Reading a minibinder interface, mutation by mutation

The binder covers a helical surface of a transport-associated protein from Methylovorus, where small and nonpolar side chains lie among charged ones. Every structure and binding effect here is a computed estimate, presumably reasonable but never measured.

The target sequence: MNTAFMKHLLMAVALTGMAASLPAMARPDDITENPQIEAFKKLDVNKDGVLSVKEAGKDSLFNTTHFAKADLNKSGTLDQQEYMDYKSAEQNKEVERIADDSVITASIKAAILKEEGFKGLQISVETHRGVVLLSGFVDAQAQVSTAERLAKETTGVISVKNSLIVKR

The 85-residue starting binder: SEEEEIKEFLKEIFEEAESLKDFAKKVIKLNPDFKEFAFEVIWEILEEESTLSKEEKKKTLKQVKNYFKEELKKYLKKKIEEENQ

Predicted structure:
Amino acid sequence: MNTAFMKHLLMAVALTGMAASLPAMARPDDITENPQIEAFKKLDVNKDGVLSVKEAGKDSLFNTTHFAKADLNKSGTLDQQEYMDYKSAEQNKEVERIADDSVITASIKAAILKEEGFKGLQISVETHRGVVLLSGFVDAQAQVSTAERLAKETTGVISVKNSLIVKR
Amino acid sequence: SEEEEIKEFLKEIFEEAESLKDFAKKVIKLNPDFKEFAFEVIWEILEEESTLSKEEKKKTLKQVKNYFKEELKKYLKKKIEEENQ
């Protein structure tokens, strides 16, 4: 592998990532407003500065339970601060969960790739809320057991569902 | 192989990075899907370091994974903001 090849690979990967986000990157001097403020204004159809249960319910986050939790002053409506604070807190929880699961998945994949004999196997690793699903094909029953052990040993894993199949 | 080429590039990023946190930032900015290769690179480097105990190596890798998690959260929040526009 040489420097020119790595430069081209990096440029291709970066351009692909930049192309996927070009609208945001193509505006280096474009300062966008807080998206949650604009979302609130869009929901506030009668422009009274608060959201009724009906208005807030058009945002899929705000079912009756979430609305009640966000309505800290028990007014029966959500002001802009209540809407923004609750939505941000719930988004942060979801981002934390997705990031946790992503690192767990990457950790398990790295551990499997390090093991002798696993290179080239078609193993899929999926993680949801710390529950890991192993699926795909291995060459031997010992590899089924090894992959499960590596997954169980990974920080943050709650349980492992092992659906690996030995293929001859 | 493509995997080995990615790992060699990540080793170059590691050598240029100012810290383990900076390494995580650079890799996530480049491509979040490279996390598993970055963890392999870090572990390979740690295994060659004879002055660190097994426990110290595991602690360092855990710290690197936490840095990657932090940078990934920033990346995800940015993507969420871009979709709301």
């Amino acid at each position: 592998m040489n420097t020119a090849f790595m430069k081209h690979l990096l440029m291709a990967v970066a351009l692909t990532g930049m192309a996927a986000s070009l609208p945001a990157m193509a505006r280096p001097d474009d300062i966008t407003e807080n998206p949650q403020i604009e979302a609130f204004k869009k929901l506030d159809v009668n422009k009274d500065g608060v959201l009724s249960v009906k208005e807030a319910g058009k945002d899929s986050l705000f079912n009756t339970t979430h609305f009640a939790k966000a309505d800290l002053n028990k007014s029966g409506t959500l002001d802009q601060q209540e809407y923004m604070d609750y939505k941000s807190a719930e988004q942060n929880k979801e981002v934390e969960r997705i990031a946790d699961d992503s690192v767990i998945t990457a950790s398990i994949k790295a551990a499997i790739l390090k093991e002798e004999g696993f290179k080239g196997l078609q193993i899929s690793v999926e993680t949801h809320r710390g529950v890991v699903l192993l699926s795909g094909f291995v060459d031997a029953q010992a590899q089924v057991s090894t992959a499960e052990r590596l997954a169980k040993e990974t920080t943050g894993v709650i349980s492992v569902k092992n659906s690996l199949i030995v293929k001859r | 192989s493509e995997e080995e080429e990615i790992k060699e590039f990540l080793k170059e990023i590691f050598e240029e990075a100012e810290s383990l946190k900076d390494f995580a930032k650079k890799v996530i900015k480049l491509n979040p899907d490279f996390k598993e290769f970055a963890f392999e690179v870090i572990w390979e480097i740690l295994e060659e370091e004879s002055t660190l105990s097994k426990e110290e190596k595991k602690k360092t890798l855990k710290q690197v994974k936490n840095y990657f998690k932090e940078e990934l959260k920033k990346y995800l929040k940015k993507k969420i903001e871009e979709e709301n526009q």

The binder's helix 3 lies along the target from S102 to K114, while helix 4 covers target V95 to S107 and reaches target P35. Each variant mutates the running best, initially the starting binder.

Variant 1: what do N31L, K73R and E81F do together? Prediction: they greatly diminish binding, leaving no reliable pose. Binder K73 lies against target V95 and A99 and forms a salt bridge with target E96. Arginine keeps the charge but may fit differently. However, the binder also changes at loop residue N31, off the interface, and at E81, beside target P35, so the cause is unclear.

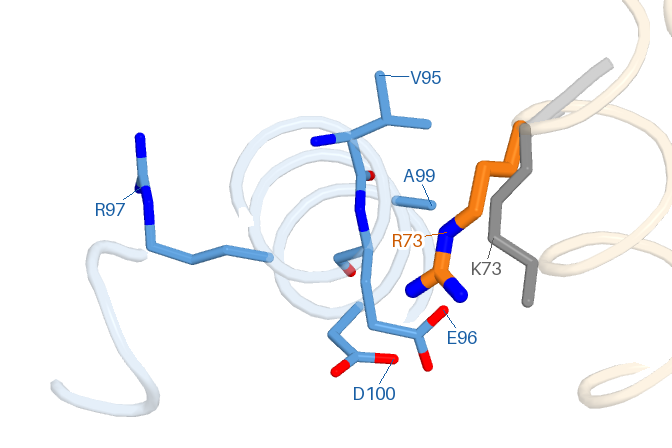
K73R overlaid on the earlier pose near target V95, E96 and A99, with the old side chain gray, the new one orange and target residues blue. These views use one predicted model apiece and draw its polar contacts as dashes; the text goes by what most predictions agree on, which may be fewer bonds.

Variant 2: how does the binder fare with T60K and K77L? Prediction: it ranks better and becomes the running best, keeping both mutations. Binder position 60 makes no lasting contact either way. Position 77 rests on target V95 before and after, and leucine plausibly suits that nonpolar partner better than lysine does. The pose also shifts, and neither mutation is tested alone.

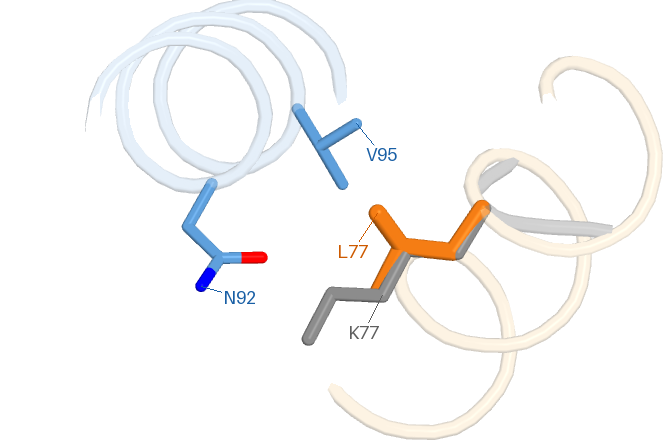
K77L near target N92 and V95, with the old binder overlaid on the new pose.

Variant 3: what happens with E36P, E40L and E81F? Prediction: they boost binding, and all three are carried forward. Binder P36 stays against target A106 and K109, giving up glutamate's salt bridge to the lysine. Binder position 40 moves from target A110 and L113 to L113 and K114. Binder F81 meets target A26 and P35, where E81 had no stable contact in the previous running best, and binder W43 gains target A111. Replacing acids with nonpolar side chains probably makes these surfaces easier to bury, though the credit cannot be divided.

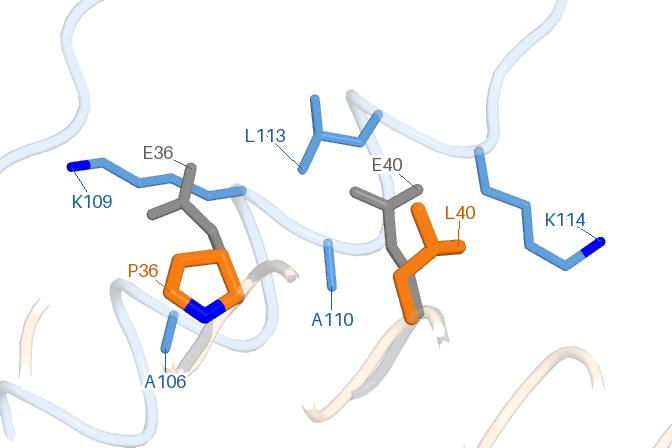
E36P and E40L near target A106, K109, L113 and K114, with the old binder overlaid on the new pose.

Variant 4: do K11R and I42F alter the ranking? Prediction: it is essentially unchanged, and the running best stays. Neither binder position, in helices 1 and 3, engages the target before or after. Binder K65 slips off target V103 at no evident cost.

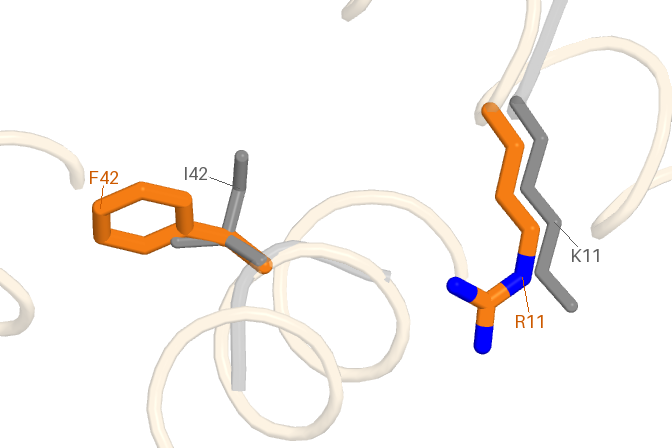
K11R and I42F, with no target residue close enough to draw.

Variant 5: what about I42F, I45M and I80L? Prediction: binding stays about level, so none is kept. Binder positions 42 and 45 remain off the interface. Binder I80 only grazes target Q91 and V95, whereas leucine settles against Q91. Binder K65 again loses target V103.

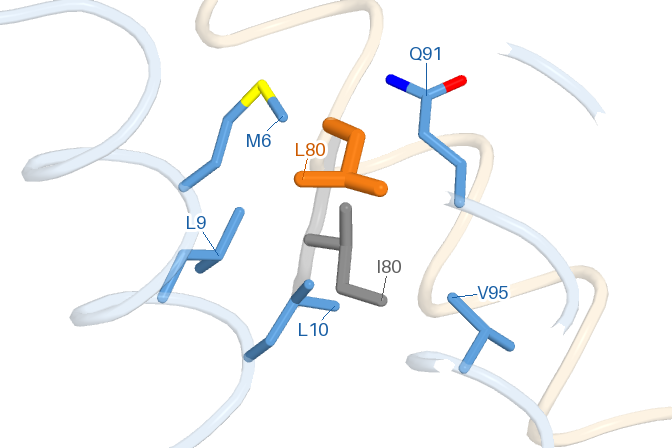
I80L with nearby target residues, including Q91 and V95.

Variant 6: how do K35I, P36E and F81L compare? Prediction: they rank alongside the running best without replacing it. Binder I35 keeps target A106 but cannot make lysine's hydrogen bond to target S102. Binder E36 touches the same residues as proline, and L81 keeps target P35 but loses A26. New contacts, binder K69 with target A99 and binder Q85 with target P35, may compensate. Neither the proline nor that hydrogen bond seems essential.

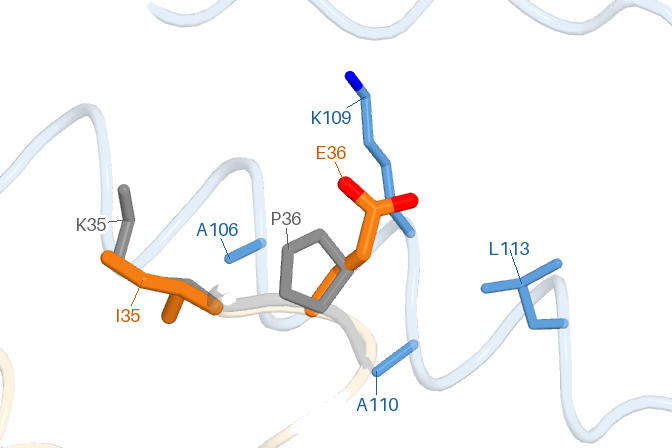
P36E and K35I near target A106 and K109, with the old binder overlaid on the new pose.

Variant 7: what follows from F9I, E47D and L72I? Prediction: binding hardly changes, and the mutations are dropped. Binder position 9 stays clear of the target. The shorter acid at binder 47 still pairs with target K114, and isoleucine at binder 72 still covers target A99. Both swaps preserve the chemistry of their contacts, which may explain the tolerance.

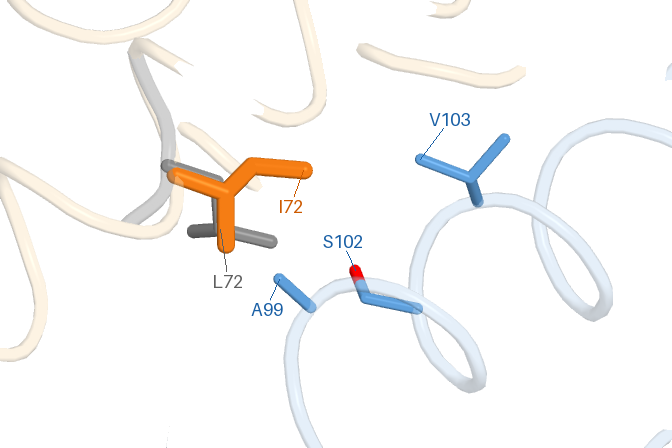
L72I near target A99, S102 and V103, with the old binder overlaid on the new pose.

Variant 8: where do P36E, F39T and K79Q leave the design? Prediction: it is a far poorer binder, with no dependable pose. Binder F39 covers target V103, A106 and S107, a patch that small, polar threonine would struggle to fill. Since P36E was tolerated in variant 6 and binder K79 has no lasting target contact, F39T is the likeliest cause.

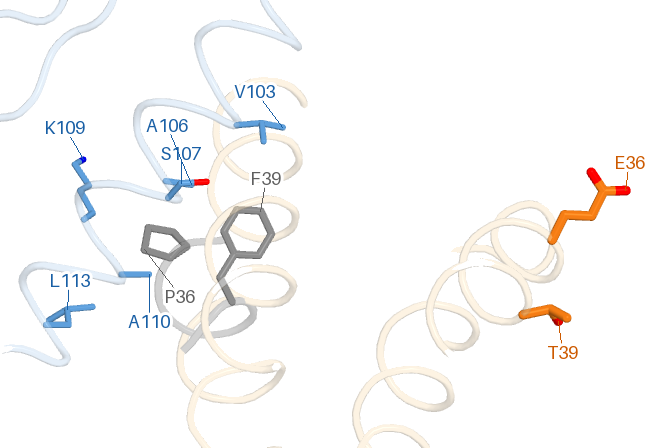
F39T and P36E overlaid on the earlier pose near target V103, A106, S107 and K109.

Variant 9: what do I45M and I80L do as a pair? Prediction: the ranking barely moves, and neither is kept. Binder M45 makes no steady contact, and L80 again rests on target Q91. That firmer touch at the interface edge appears to add little.

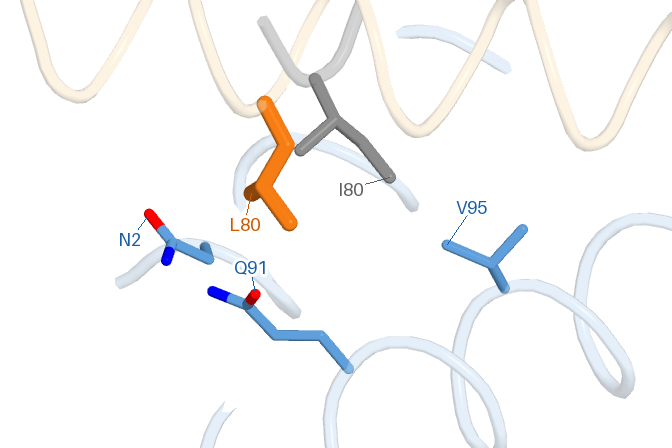
I80L near target N2, Q91 and V95.

Variant 10: what is the effect of K69N and F81I? Prediction: binding is sharply diminished, and the pose becomes uncertain. Binder K69 forms salt bridges with target E96 and D100, which short, neutral asparagine cannot reproduce. Binder F81's ring over target A26 and P35 is also removed, but leucine was tolerated there, so suspicion falls mainly on the lost charge.

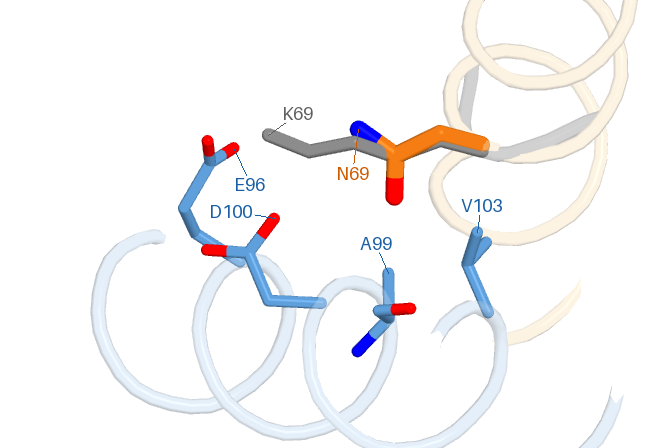
K69N overlaid on the earlier pose near target E96 and D100.

Variant 11: how does I42F combine with I80L? Prediction: the variant ranks about the same and is set aside. Binder F42 stays out of contact, and this time L80 merely brushes target Q91, suggesting that this edge contact is loose.

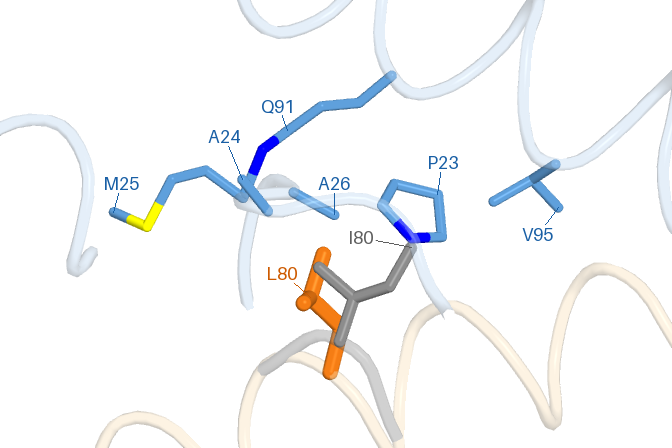
I80L with nearby target residues, including A26, Q91 and V95.

Variant 12: what comes of E2D and F39W? Prediction: binding is comparable, so the running best stands. Binder position 2 is off the interface. Tryptophan covers target V103, A106 and S107 just as phenylalanine does, so a larger ring apparently fits. Nearby contacts rearrange: binder P36 gains target A110 and binder K69 gains target A99 and V103, while binder W43 loses target A111 and binder K65 loses target V103.

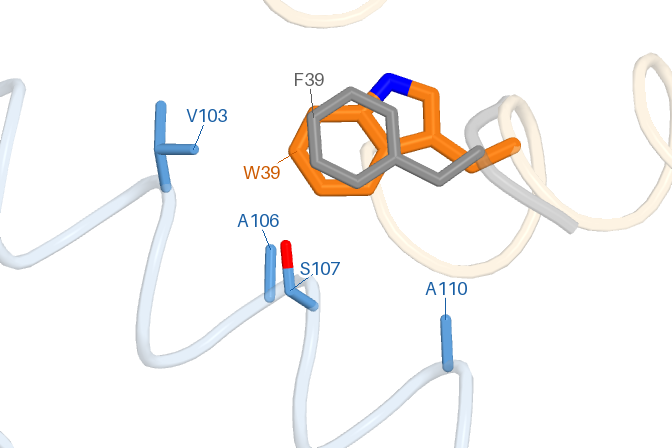
F39W near target V103, A106, S107 and A110.

Variant 13: how do F37L and F81V fare? Prediction: they rank neither better nor worse, and are not kept. Binder L37 retains phenylalanine's contact with target L113, and V81 still reaches target A26 and P35. Neither site seems to need a ring. Valine's tolerance also strengthens the case against K69N in variant 10.

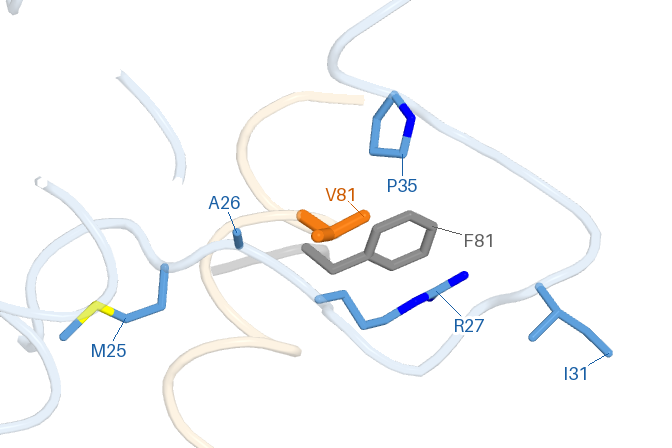
F81V near target M25, A26 and P35.

Variant 14: what happens with L40K and F81E? Prediction: this is a poorer binder than the running best. Binder K40 still touches target L113 and hydrogen-bonds to its backbone, but loses target K114, whose like charge may repel it. Binder E81 keeps target P35 and loses A26. Small gains elsewhere, including binder W43 on target A110, do not make up the difference. Charge on these largely nonpolar patches is a plausible cost, though either mutation could dominate.

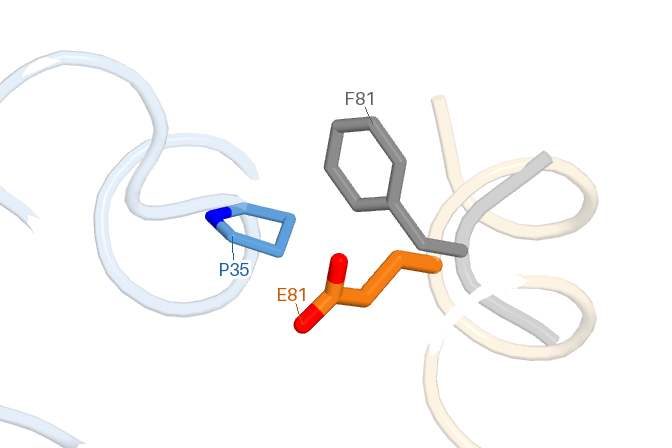
F81E near target P35, with the old binder overlaid on the new pose.

Variant 15: what do E5M, K69S and L72R bring? Prediction: the design ranks much worse, and no trustworthy pose emerges. Binder E5 is away from the target. Serine at binder 69 removes the charge paired with target E96 and D100, echoing variant 10. Arginine at binder 72 also puts a bulky, charged group where leucine covers target A99, so both may contribute.

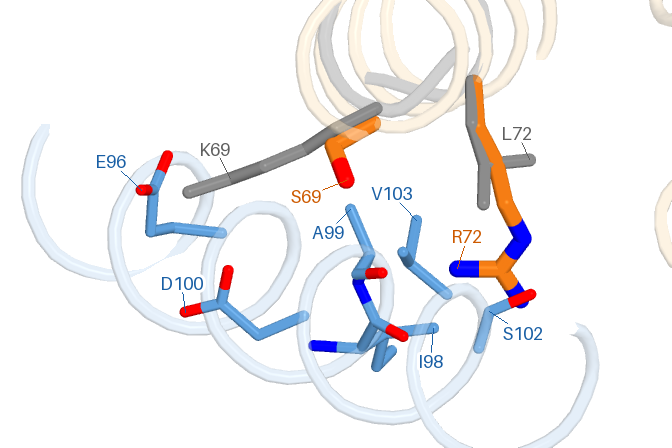
K69S and L72R overlaid on the earlier pose near target E96, A99 and D100.

Variant 16: do L30Q and F81Y make a difference? Prediction: binding is much the same, and the running best remains. Binder position 30, in helix 2, has no steady target contact. Binder Y81 holds target P35 but loses A26, as leucine did, so the A26 contact looks dispensable.

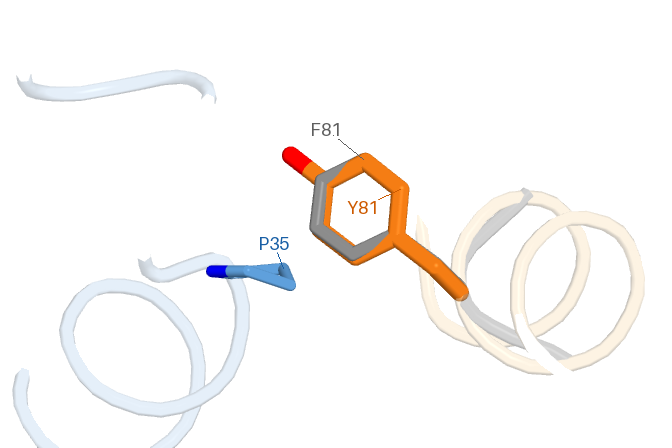
F81Y near target P35, with the old binder overlaid on the new pose.

Variant 17: what results from P36D and F39Y? Prediction: binding is greatly diminished. Binder D36 keeps target A106 and forms a salt bridge with target K109, and binder W43 gains target A110. Binder Y39, however, retains only target A106, losing V103 and S107. Tryptophan fitted here, so bulk alone is an unlikely explanation. Tyrosine's hydroxyl may be hard to bury, although P36D could share the blame.

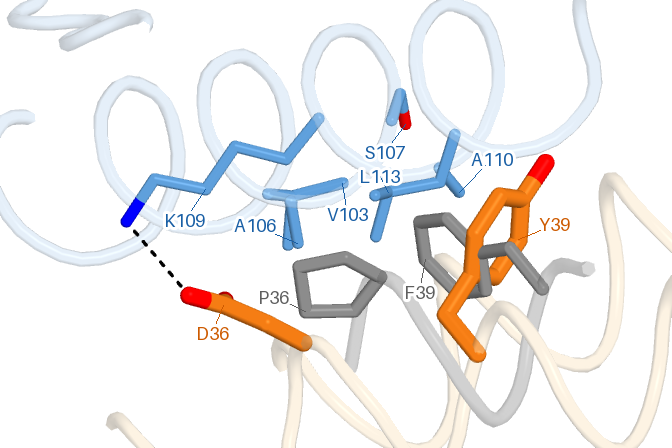
F39Y and P36D near target V103, A106, S107 and K109.

The overall best is variant 3, carrying E36P, E40L, T60K, K77L and E81F. It is a far better predicted binder than the start, with a confidently modelled interface.

Its sequence: SEEEEIKEFLKEIFEEAESLKDFAKKVIKLNPDFKPFAFLVIWEILEEESTLSKEEKKKKLKQVKNYFKEELKKYLLKKIFEENQ

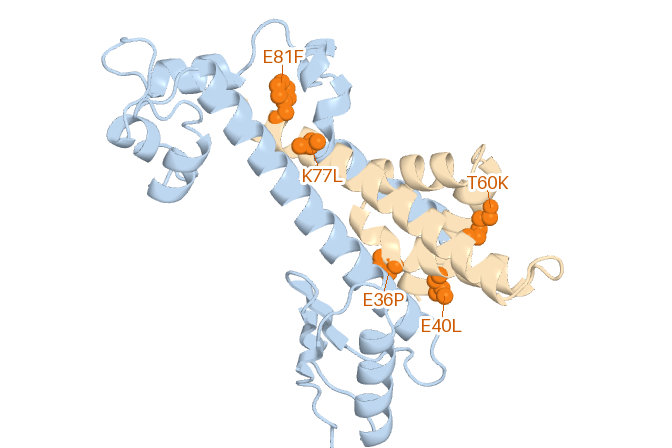
The final complex, with the target pale blue, the binder pale orange and side chains that differ from the start as orange spheres.

On binder helix 3, the predictions favor phenylalanine or tryptophan at 39 over target V103, A106 and S107, nonpolar side chains at 37 and 40 against target L113, and an acid at 47 facing target K114. Binder W43 also rests on K114, but is never varied.

On helix 4, they favor lysines at 69 and 73 for the acidic patch of target E96 and D100, leucine or isoleucine at 72 over target A99, and leucines at 76 (also never varied) and 77 around target V95. Binder 81, against target P35, accepts several aromatic or aliphatic side chains.

The predictions argue against threonine or tyrosine at binder 39, losing the positive charge at 69, and, less firmly, charged residues at 40, 72 or 81. Because these mutations all came in combinations, each warning is an inference. Overall, the modelled target favors nonpolar cover for its small and hydrophobic residues, with opposite charges for its acidic patch and K114.